Scientist: The target is a GntR family transcriptional regulator from Streptomyces uncialis, possibly just one domain of it.

Target sequence: MSYGPDDQIERDAPDAPYEQLAEILRARIARGDWKPDRALTAETRLSGEYKLSRPTIRRAIDALVDAGLVYRVPGRGAFVTARGAGGDT

Starting nanobody: QVQLVESGGGLVQAGGSLRLSCAASGRTSSIAAFGWFRQAPGKEREFVAVVEWSTGETDYAHSVKGRFTISRDNAKNTVYLQMNSLKPEDTAVYYCAVLNDENEEPLFDYWGQGTQVTVSS

Co-folded model of the target and the binder:
């Protein structure tokens, strides 16, 4: 189950949609779509982009938090770590 | 401009405790959150803990949950990090940072100079 940064969700795949999105977002982070310590795309925007419910988006982001690629600031959203962005810059 | 001063670092044996402080001065009225971050030698800076300033809500990196506690003193514009059950892998320079809500894109834009924490085995 390899996901690239431009992949879309496949409803019939064995991985749950939130797992697929977590891997897609991991690839986008590694590609540099978001800089370290800056906000990730808002959940409402991601919901529209991937056609997934807000709880599903949140679950995908939780997986990234558990992996140390993203952290949350309560009330402010999710932010990319320097580790997630793969750079010192 | 916001200036941040960390203190409380030092050398401690594994299993010990330290308490870090971070005091903010300057234009503090727009502070939305305080965060603690750390950078070990040869590694990328990583998130440790955050407190949202108005509500006091907190969150933690998985690796420190249950051992570290972030807290605040709103009157002094000061945040603390209580670090218990310290491990050698907690050895790092610890940085305080501020999320400012005056920017259209939220980011941690003010950072302290860092305080060294060394945990010996």
């Amino acid at each position: 189950m390899s996901y690239g940064p431009d992949d879309q969700i496949e409803r019939d795949a064995p991985d749950a949609p939130y797992e697929q999105l977590a891997e897609i977002l991991r690839a986008r982070i590694a590609r540099g779509d978001w800089k370290p310590d800056r906000a990730l795309t808002a959940e409402t925007r991601l919901s529209g982009e991937y056609k997934l419910s807000r709880p599903t988006i949140r679950r995908a982001i939780d997986a990234l938090v558990d992996a140390g690629l993203v952290y949350r600031v309560p009330g402010r959203g999710a932010f990319v770590t320097a580790r997630g962005a793969g750079g010192d810059t | 401009q916001v200036q941040l001063v960390e203190s409380g670092g030092g050398l401690v044996q594994a299993g010990g405790s330290l308490r870090l402080s971070c005091a903010a001065s300057g234009r503090t009225s727009s502070i939305a959150a305080f965060g603690w971050f750390r950078q070990a030698p040869g590694k990328e800076r990583e998130f440790v803990a955050v407190v949202e300033w108005s509500t006091g809500e907190t969150d933690y990196a998985h690796s420190v949950k249950g051992r570290f506690t972030i807290s605040r003193d709103n009157a002094k514009n000061t945040v603390y990090l209580q670090m218990n059950s310290l491990k050698p892998e907690d050895t790092a320079v610890y940085y305080c940072a501020v999320l400012n809500d005056e920017n259209e894109e939220p980011l941690f834009d003010y950072w302290g100079q860092g305080t060294q924490v060394t945990v010996s085995s």

Where is the site?

Colleague: It centres on the target's strand residues Tyr71, Val73, Arg76 and Phe79, with Asp37, Arg38 and Pro74 in loops and Arg83 in a helix. The nanobody reaches it with both its CDRs and its framework. Numbering is sequential along each chain, not by an antibody scheme. Every structure and binding outcome here is a computational prediction, not a measurement.

Scientist: Take V50I with T58V. In the binder's CDR2, Val50 rests against the target's Val73, and Thr58 grazes Pro74.

Colleague: The variant underperforms in silico and has no reliable pose. Isoleucine may crowd Val73, but the loss of Thr58's hydroxyl could also matter.

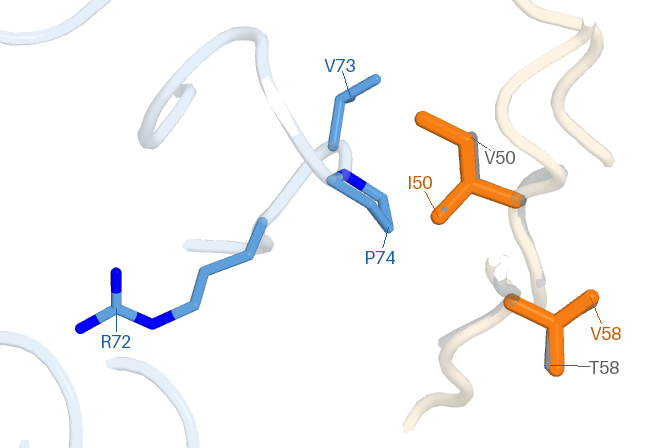
V50I and T58V laid onto the earlier pose near Arg72, Val73 and Pro74, with old side chains gray, new ones orange and target residues blue. Only one of the repeated predictions is pictured each time, with dashes for its possible hydrogen bonds; the text counts only contacts that most of the models share.

Scientist: What about L107N and F108Y in CDR3? Leu107 lies against the target's Arg38, and Phe108 against Tyr71, Val73 and Phe79.

Colleague: That ranks worse, and the binder's placement becomes uncertain. A hydroxyl may sit poorly in the hydrophobic patch around Phe108, though the asparagine could contribute.

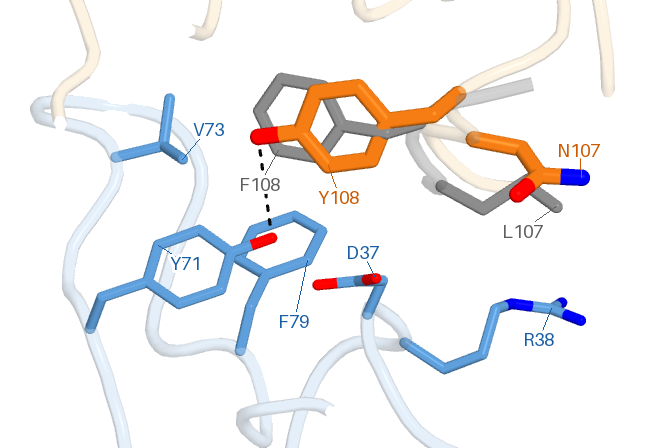
L107N and F108Y with the target's Asp37, Arg38, Tyr71, Val73 and Phe79.

Scientist: And L99K with F108H? Leu99, also in CDR3, contacts the target's Arg76 and Phe79, and Phe108 covers that patch.

Colleague: The predicted effect is negative, with no dependable pose. Both substitutions make nonpolar contacts more polar, and lysine may be repelled by Arg76.

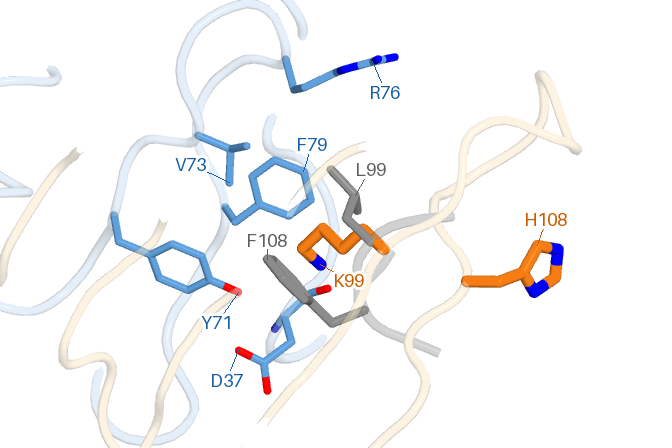
L99K and F108H laid onto the earlier pose near Tyr71, Val73, Arg76 and Phe79.

Scientist: How do E52D and P106V fare? Glu52 in CDR2 touches the target's Pro74 and forms a salt bridge with Arg76, while Pro106 in CDR3 meets Phe79.

Colleague: They rank worse, and no clear binding mode emerges. Aspartate keeps the charge but may fall short of Arg76, and replacing proline could loosen the loop.

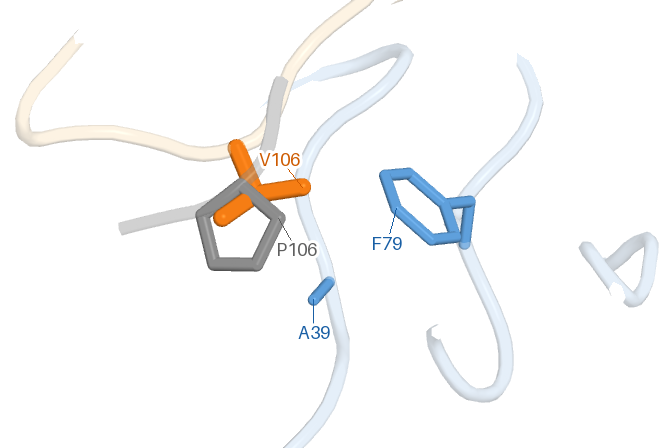
P106V with the target's Ala39 and Phe79.

Scientist: Consider E105D with F108L. Glu105 in CDR3 makes a salt bridge to the target's Arg38, and Phe108 again starts on the hydrophobic patch.

Colleague: The variant is predicted to bind more weakly, without a settled pose. Leucine is nonpolar but may cover the patch less well than a flat ring. The shorter acid is another possible cause.

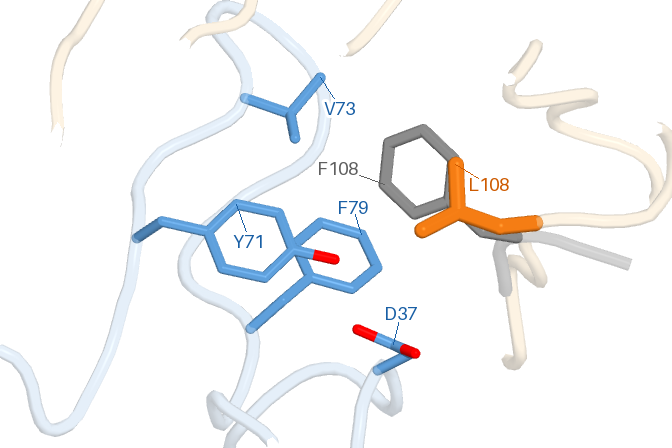
F108L with the target's Asp37, Tyr71, Val73 and Phe79.

Scientist: What happens with L99R and D101Y? Both CDR3 residues meet the target's Arg76, Asp101 through a salt bridge, and Leu99 also touches Phe79.

Colleague: The modelled interface deteriorates, leaving no trustworthy pose. Adding a positive charge beside Arg76 while removing a negative one plausibly creates repulsion.

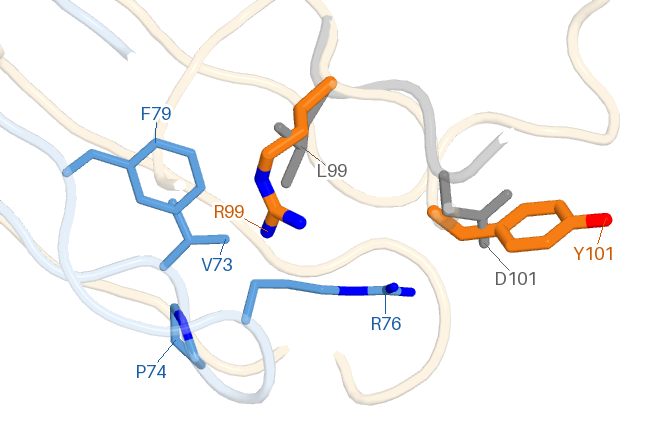
L99R and D101Y laid onto the earlier pose near Val73, Pro74, Arg76 and Phe79.

Scientist: Suppose we take E52H and T58S. Glu52 pairs with the target's Arg76, and both residues touch Pro74, Thr58 only faintly.

Colleague: This underperforms in silico, and the orientation is unresolved. Histidine cannot supply glutamate's negative charge, which seems the likelier cause, although the two substitutions aren't separated.

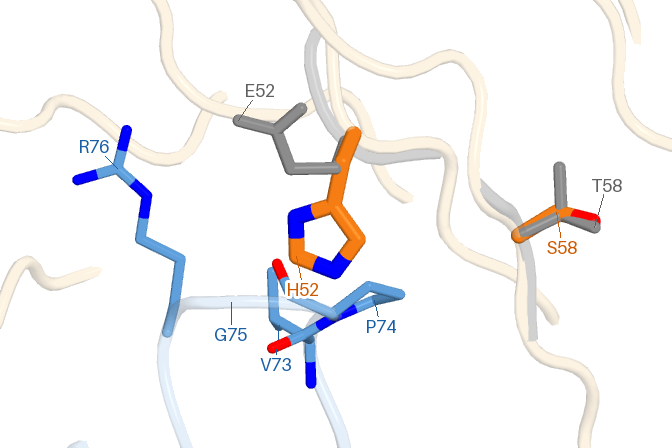
E52H and T58S laid onto the earlier pose near Val73, Pro74 and Arg76.

Scientist: And D101R with F108Y, replacing a salt-bridge partner of the target's Arg76 and the ring on the hydrophobic patch?

Colleague: It ranks worse and yields no credible pose, so the starting design remains the incumbent. Arginine would face a like charge, and the tyrosine's hydroxyl may again be unwelcome.

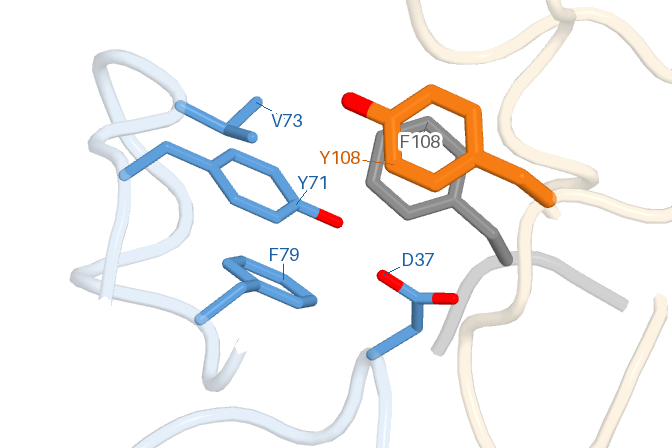
F108Y with the target's Asp37, Tyr71, Val73 and Phe79.

Scientist: What does L107G do alone? That leucine lies against the target's Arg38.

Colleague: The variant outperforms in silico and becomes the incumbent. Gly107 only brushes the target's Asp37, Arg38 and Phe79, but its neighbours change partners. The binder's Asp109 gains a salt bridge with Arg38, while Glu105 trades its own for a backbone hydrogen bond to that arginine. Glycine probably gives the loop room and flexibility to settle around Arg38.

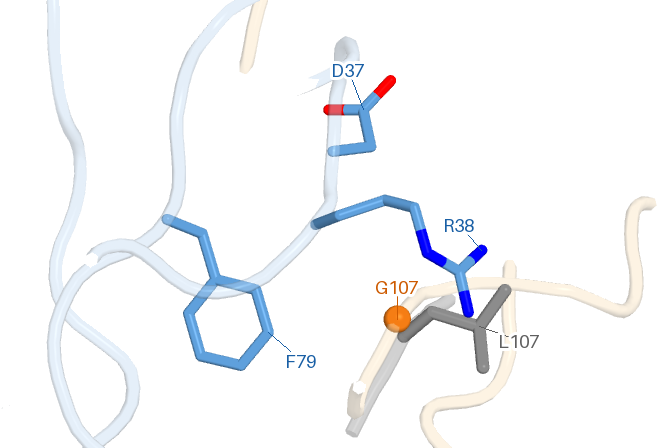
L107G with the target's Asp37, Arg38 and Phe79.

Scientist: On that background, what about A32I and E105Y? Ala32 in CDR1 touches the target's Arg76, and Glu105 has that backbone bond to Arg38.

Colleague: The variant is predicted to bind more tightly, and both substitutions carry forward. Ile32 still contacts Arg76 and Tyr105 keeps the backbone bond, while the binder's Asp101 loses its salt bridge to Arg76. Larger side chains may cover more of the arginines' aliphatic stems, but the contacts don't clearly explain the gain.

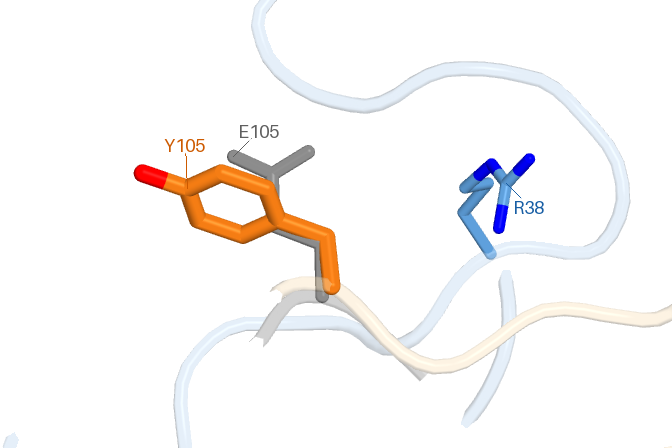
E105Y with the target's Arg38.

Scientist: How about V50I with G107Q? Val50 sits against the target's Val73, and Gly107 skims Asp37, Arg38 and Phe79.

Colleague: It ranks far worse than the incumbent, with no convincing pose. Glutamine may take back the room that glycine provides. V50I has also appeared in an earlier weaker variant, so either could be responsible.

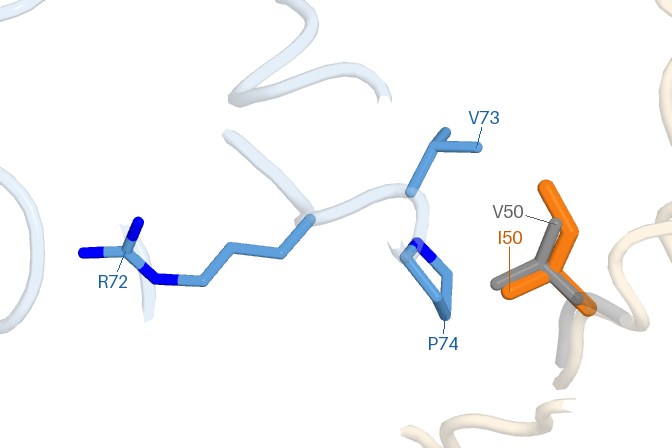
V50I with the target's Arg72, Val73 and Pro74.

Scientist: Take D59N and D109Y. Asp59 in CDR2 touches the target's Pro74, and Asp109 in CDR3 has the salt bridge to Arg38.

Colleague: The modelled interface improves, making this the new incumbent. Asn59 stays against Pro74 and hydrogen-bonds to the backbone of the target's Arg72, while Tyr109 lies against Arg38. The binder's Pro106 now meets Ala39, and a backbone hydrogen bond to Arg38 comes from Phe108 instead of Tyr105. Glu52 loses touch with Pro74. An amide can donate a hydrogen bond where a carboxylate cannot, and aromatic rings suit arginine, so both substitutions may help.

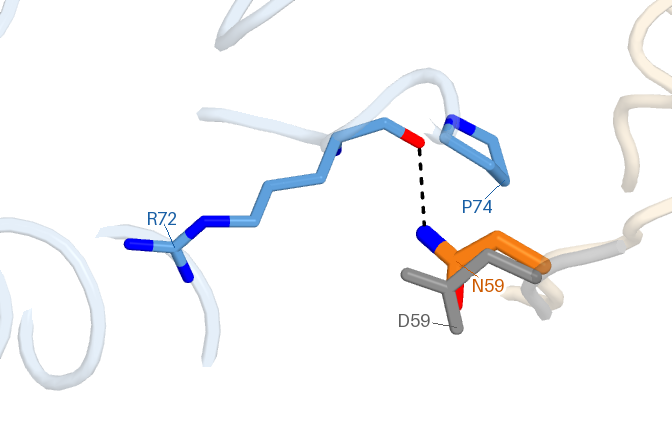
D59N with the target's Arg72 and Pro74.

Scientist: What of A33F with L99Y? Ala33 in CDR1 just reaches the target's Val73, and Leu99 contacts Arg76 and Phe79.

Colleague: The predicted effect is strongly negative, and the pose is no longer well defined. Two added rings may overfill the space near Val73 and Phe79.

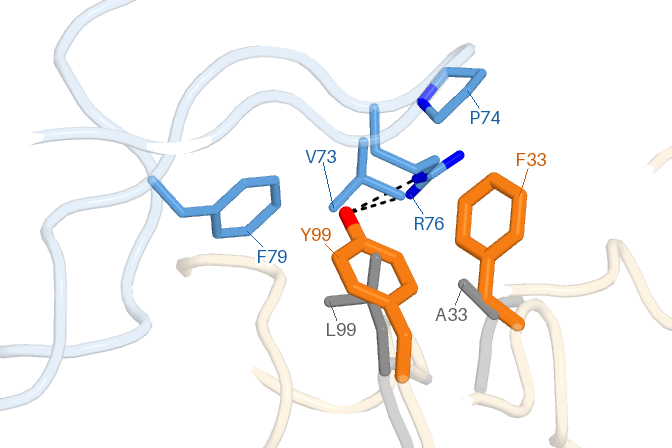
A33F and L99Y with the target's Val73, Pro74, Arg76 and Phe79.

Scientist: And S54T with Y105E? Ser54 in CDR2 has no lasting target contact, and Tyr105 now leans on the target's Arg38.

Colleague: The variant ranks about level, so the incumbent stays. Thr54 makes no lasting contact either, and Glu105 forms a salt bridge with Arg38. An ion pair apparently serves about as well as a ring here.

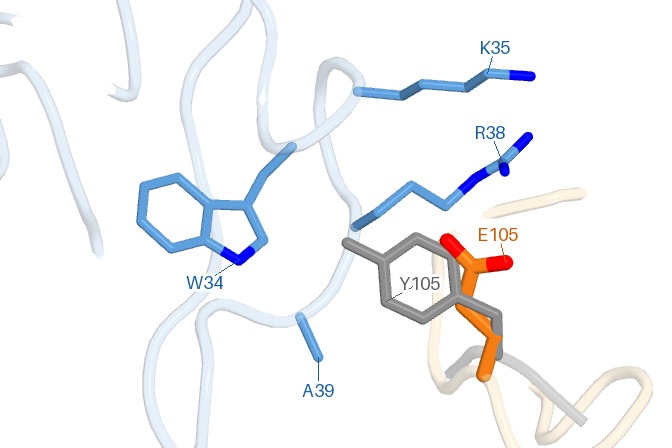
Y105E with the target's Trp34, Lys35, Arg38 and Ala39.

Scientist: What if Y105E comes with N100E? Tyr105 again starts against the target's Arg38, and Asn100 in CDR3 has no steady partner on the target.

Colleague: The predicted effect is neutral, and neither substitution is kept. Glu100 finds no steady partner, and Glu105 only grazes Arg38. That suggests the side-chain contact at 105 matters little in this background.

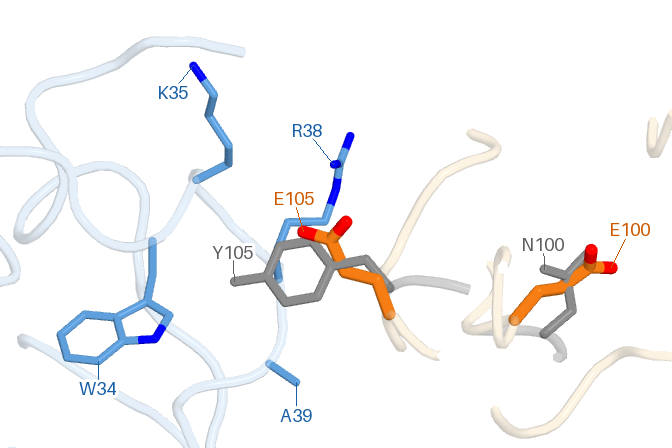
N100E and Y105E with the target's Trp34, Lys35, Arg38 and Ala39.

Scientist: Consider A33L with Y105W. Ala33 lightly touches the target's Val73, and Tyr105 rests on Arg38.

Colleague: It is predicted to bind much more weakly, with no reliable placement. Since position 105 accepts both tyrosine and glutamate, I suspect crowding at 33, though tryptophan could be too bulky as well.

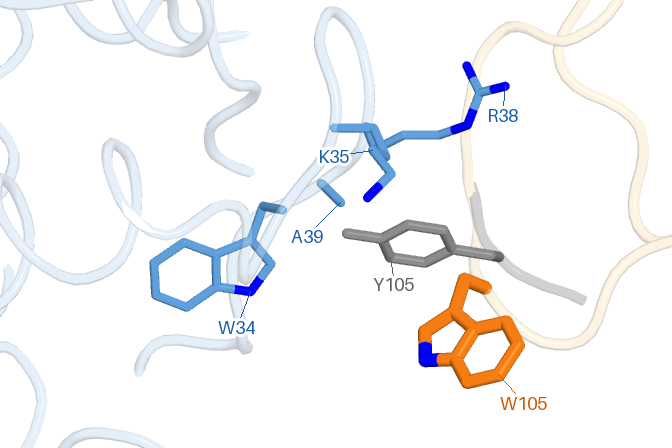
Y105W with the target's Trp34, Lys35, Arg38 and Ala39.

Scientist: And A33I with Y109F? Ala33 has that faint contact with the target's Val73, and Tyr109 lies against Arg38.

Colleague: The variant underperforms heavily in silico, and its pose is uncertain. Every enlargement of Ala33 accompanies a large drop, which points to limited space there. Each comes with another substitution, however, and Tyr109's hydroxyl may matter too.

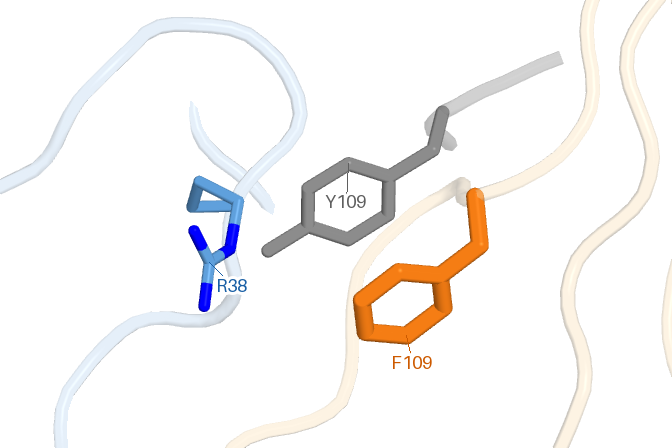
Y109F with the target's Arg38.

Scientist: Which design is best overall?

Colleague: The one carrying A32I, D59N, E105Y, L107G and D109Y. It ranks far better than the start, and its predicted interface is moderately confident.

Final sequence: QVQLVESGGGLVQAGGSLRLSCAASGRTSSIIAFGWFRQAPGKEREFVAVVEWSTGETNYAHSVKGRFTISRDNAKNTVYLQMNSLKPEDTAVYYCAVLNDENEYPGFYYWGQGTQVTVSS

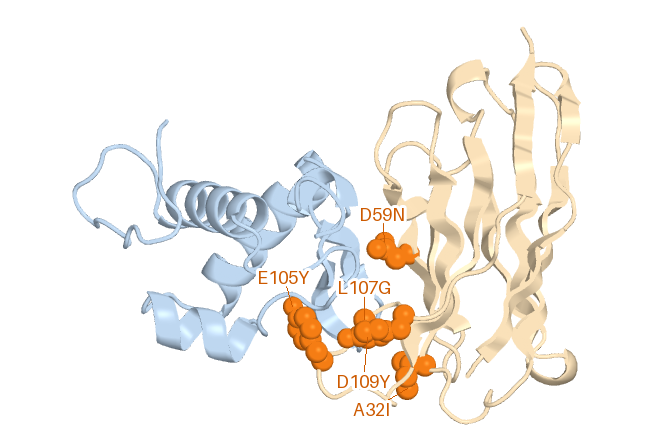
The final complex, with the target pale blue, the binder pale orange and side chains that differ from the start as orange spheres.

Scientist: So what does this target want from a binder?

Colleague: The predictions favor a close, nonpolar fit over the target's Tyr71, Val73 and Phe79, supplied by the binder's Phe37, Phe47, Val50, Leu99 and Phe108. The target's Arg76 takes an acid, Glu52, alongside aliphatic Ile32 and Leu99. An amide at binder position 59 reaches the backbone of Arg72. In the framework, Arg45 pairs with the target's Asp37 and Glu46 with Arg83, though no variant tests those pairs.

Around the target's Arg38, the predictions favor glycine at 107, tyrosine at 109 and either tyrosine or glutamate at 105. In that arrangement, the binder's Pro106 and Phe108 make backbone-to-backbone hydrogen bonds with the target's Ala39 and Asp37, respectively. Glycine at 107 is the best-supported choice, because it is the only substitution made alone.

The warnings all come from paired substitutions and so are less certain. The predictions argue against extra bulk at binder positions 33 and 50, positive charge facing the target's Arg76, restoring a side chain at 107, and replacing Glu52, Leu99 or Phe108.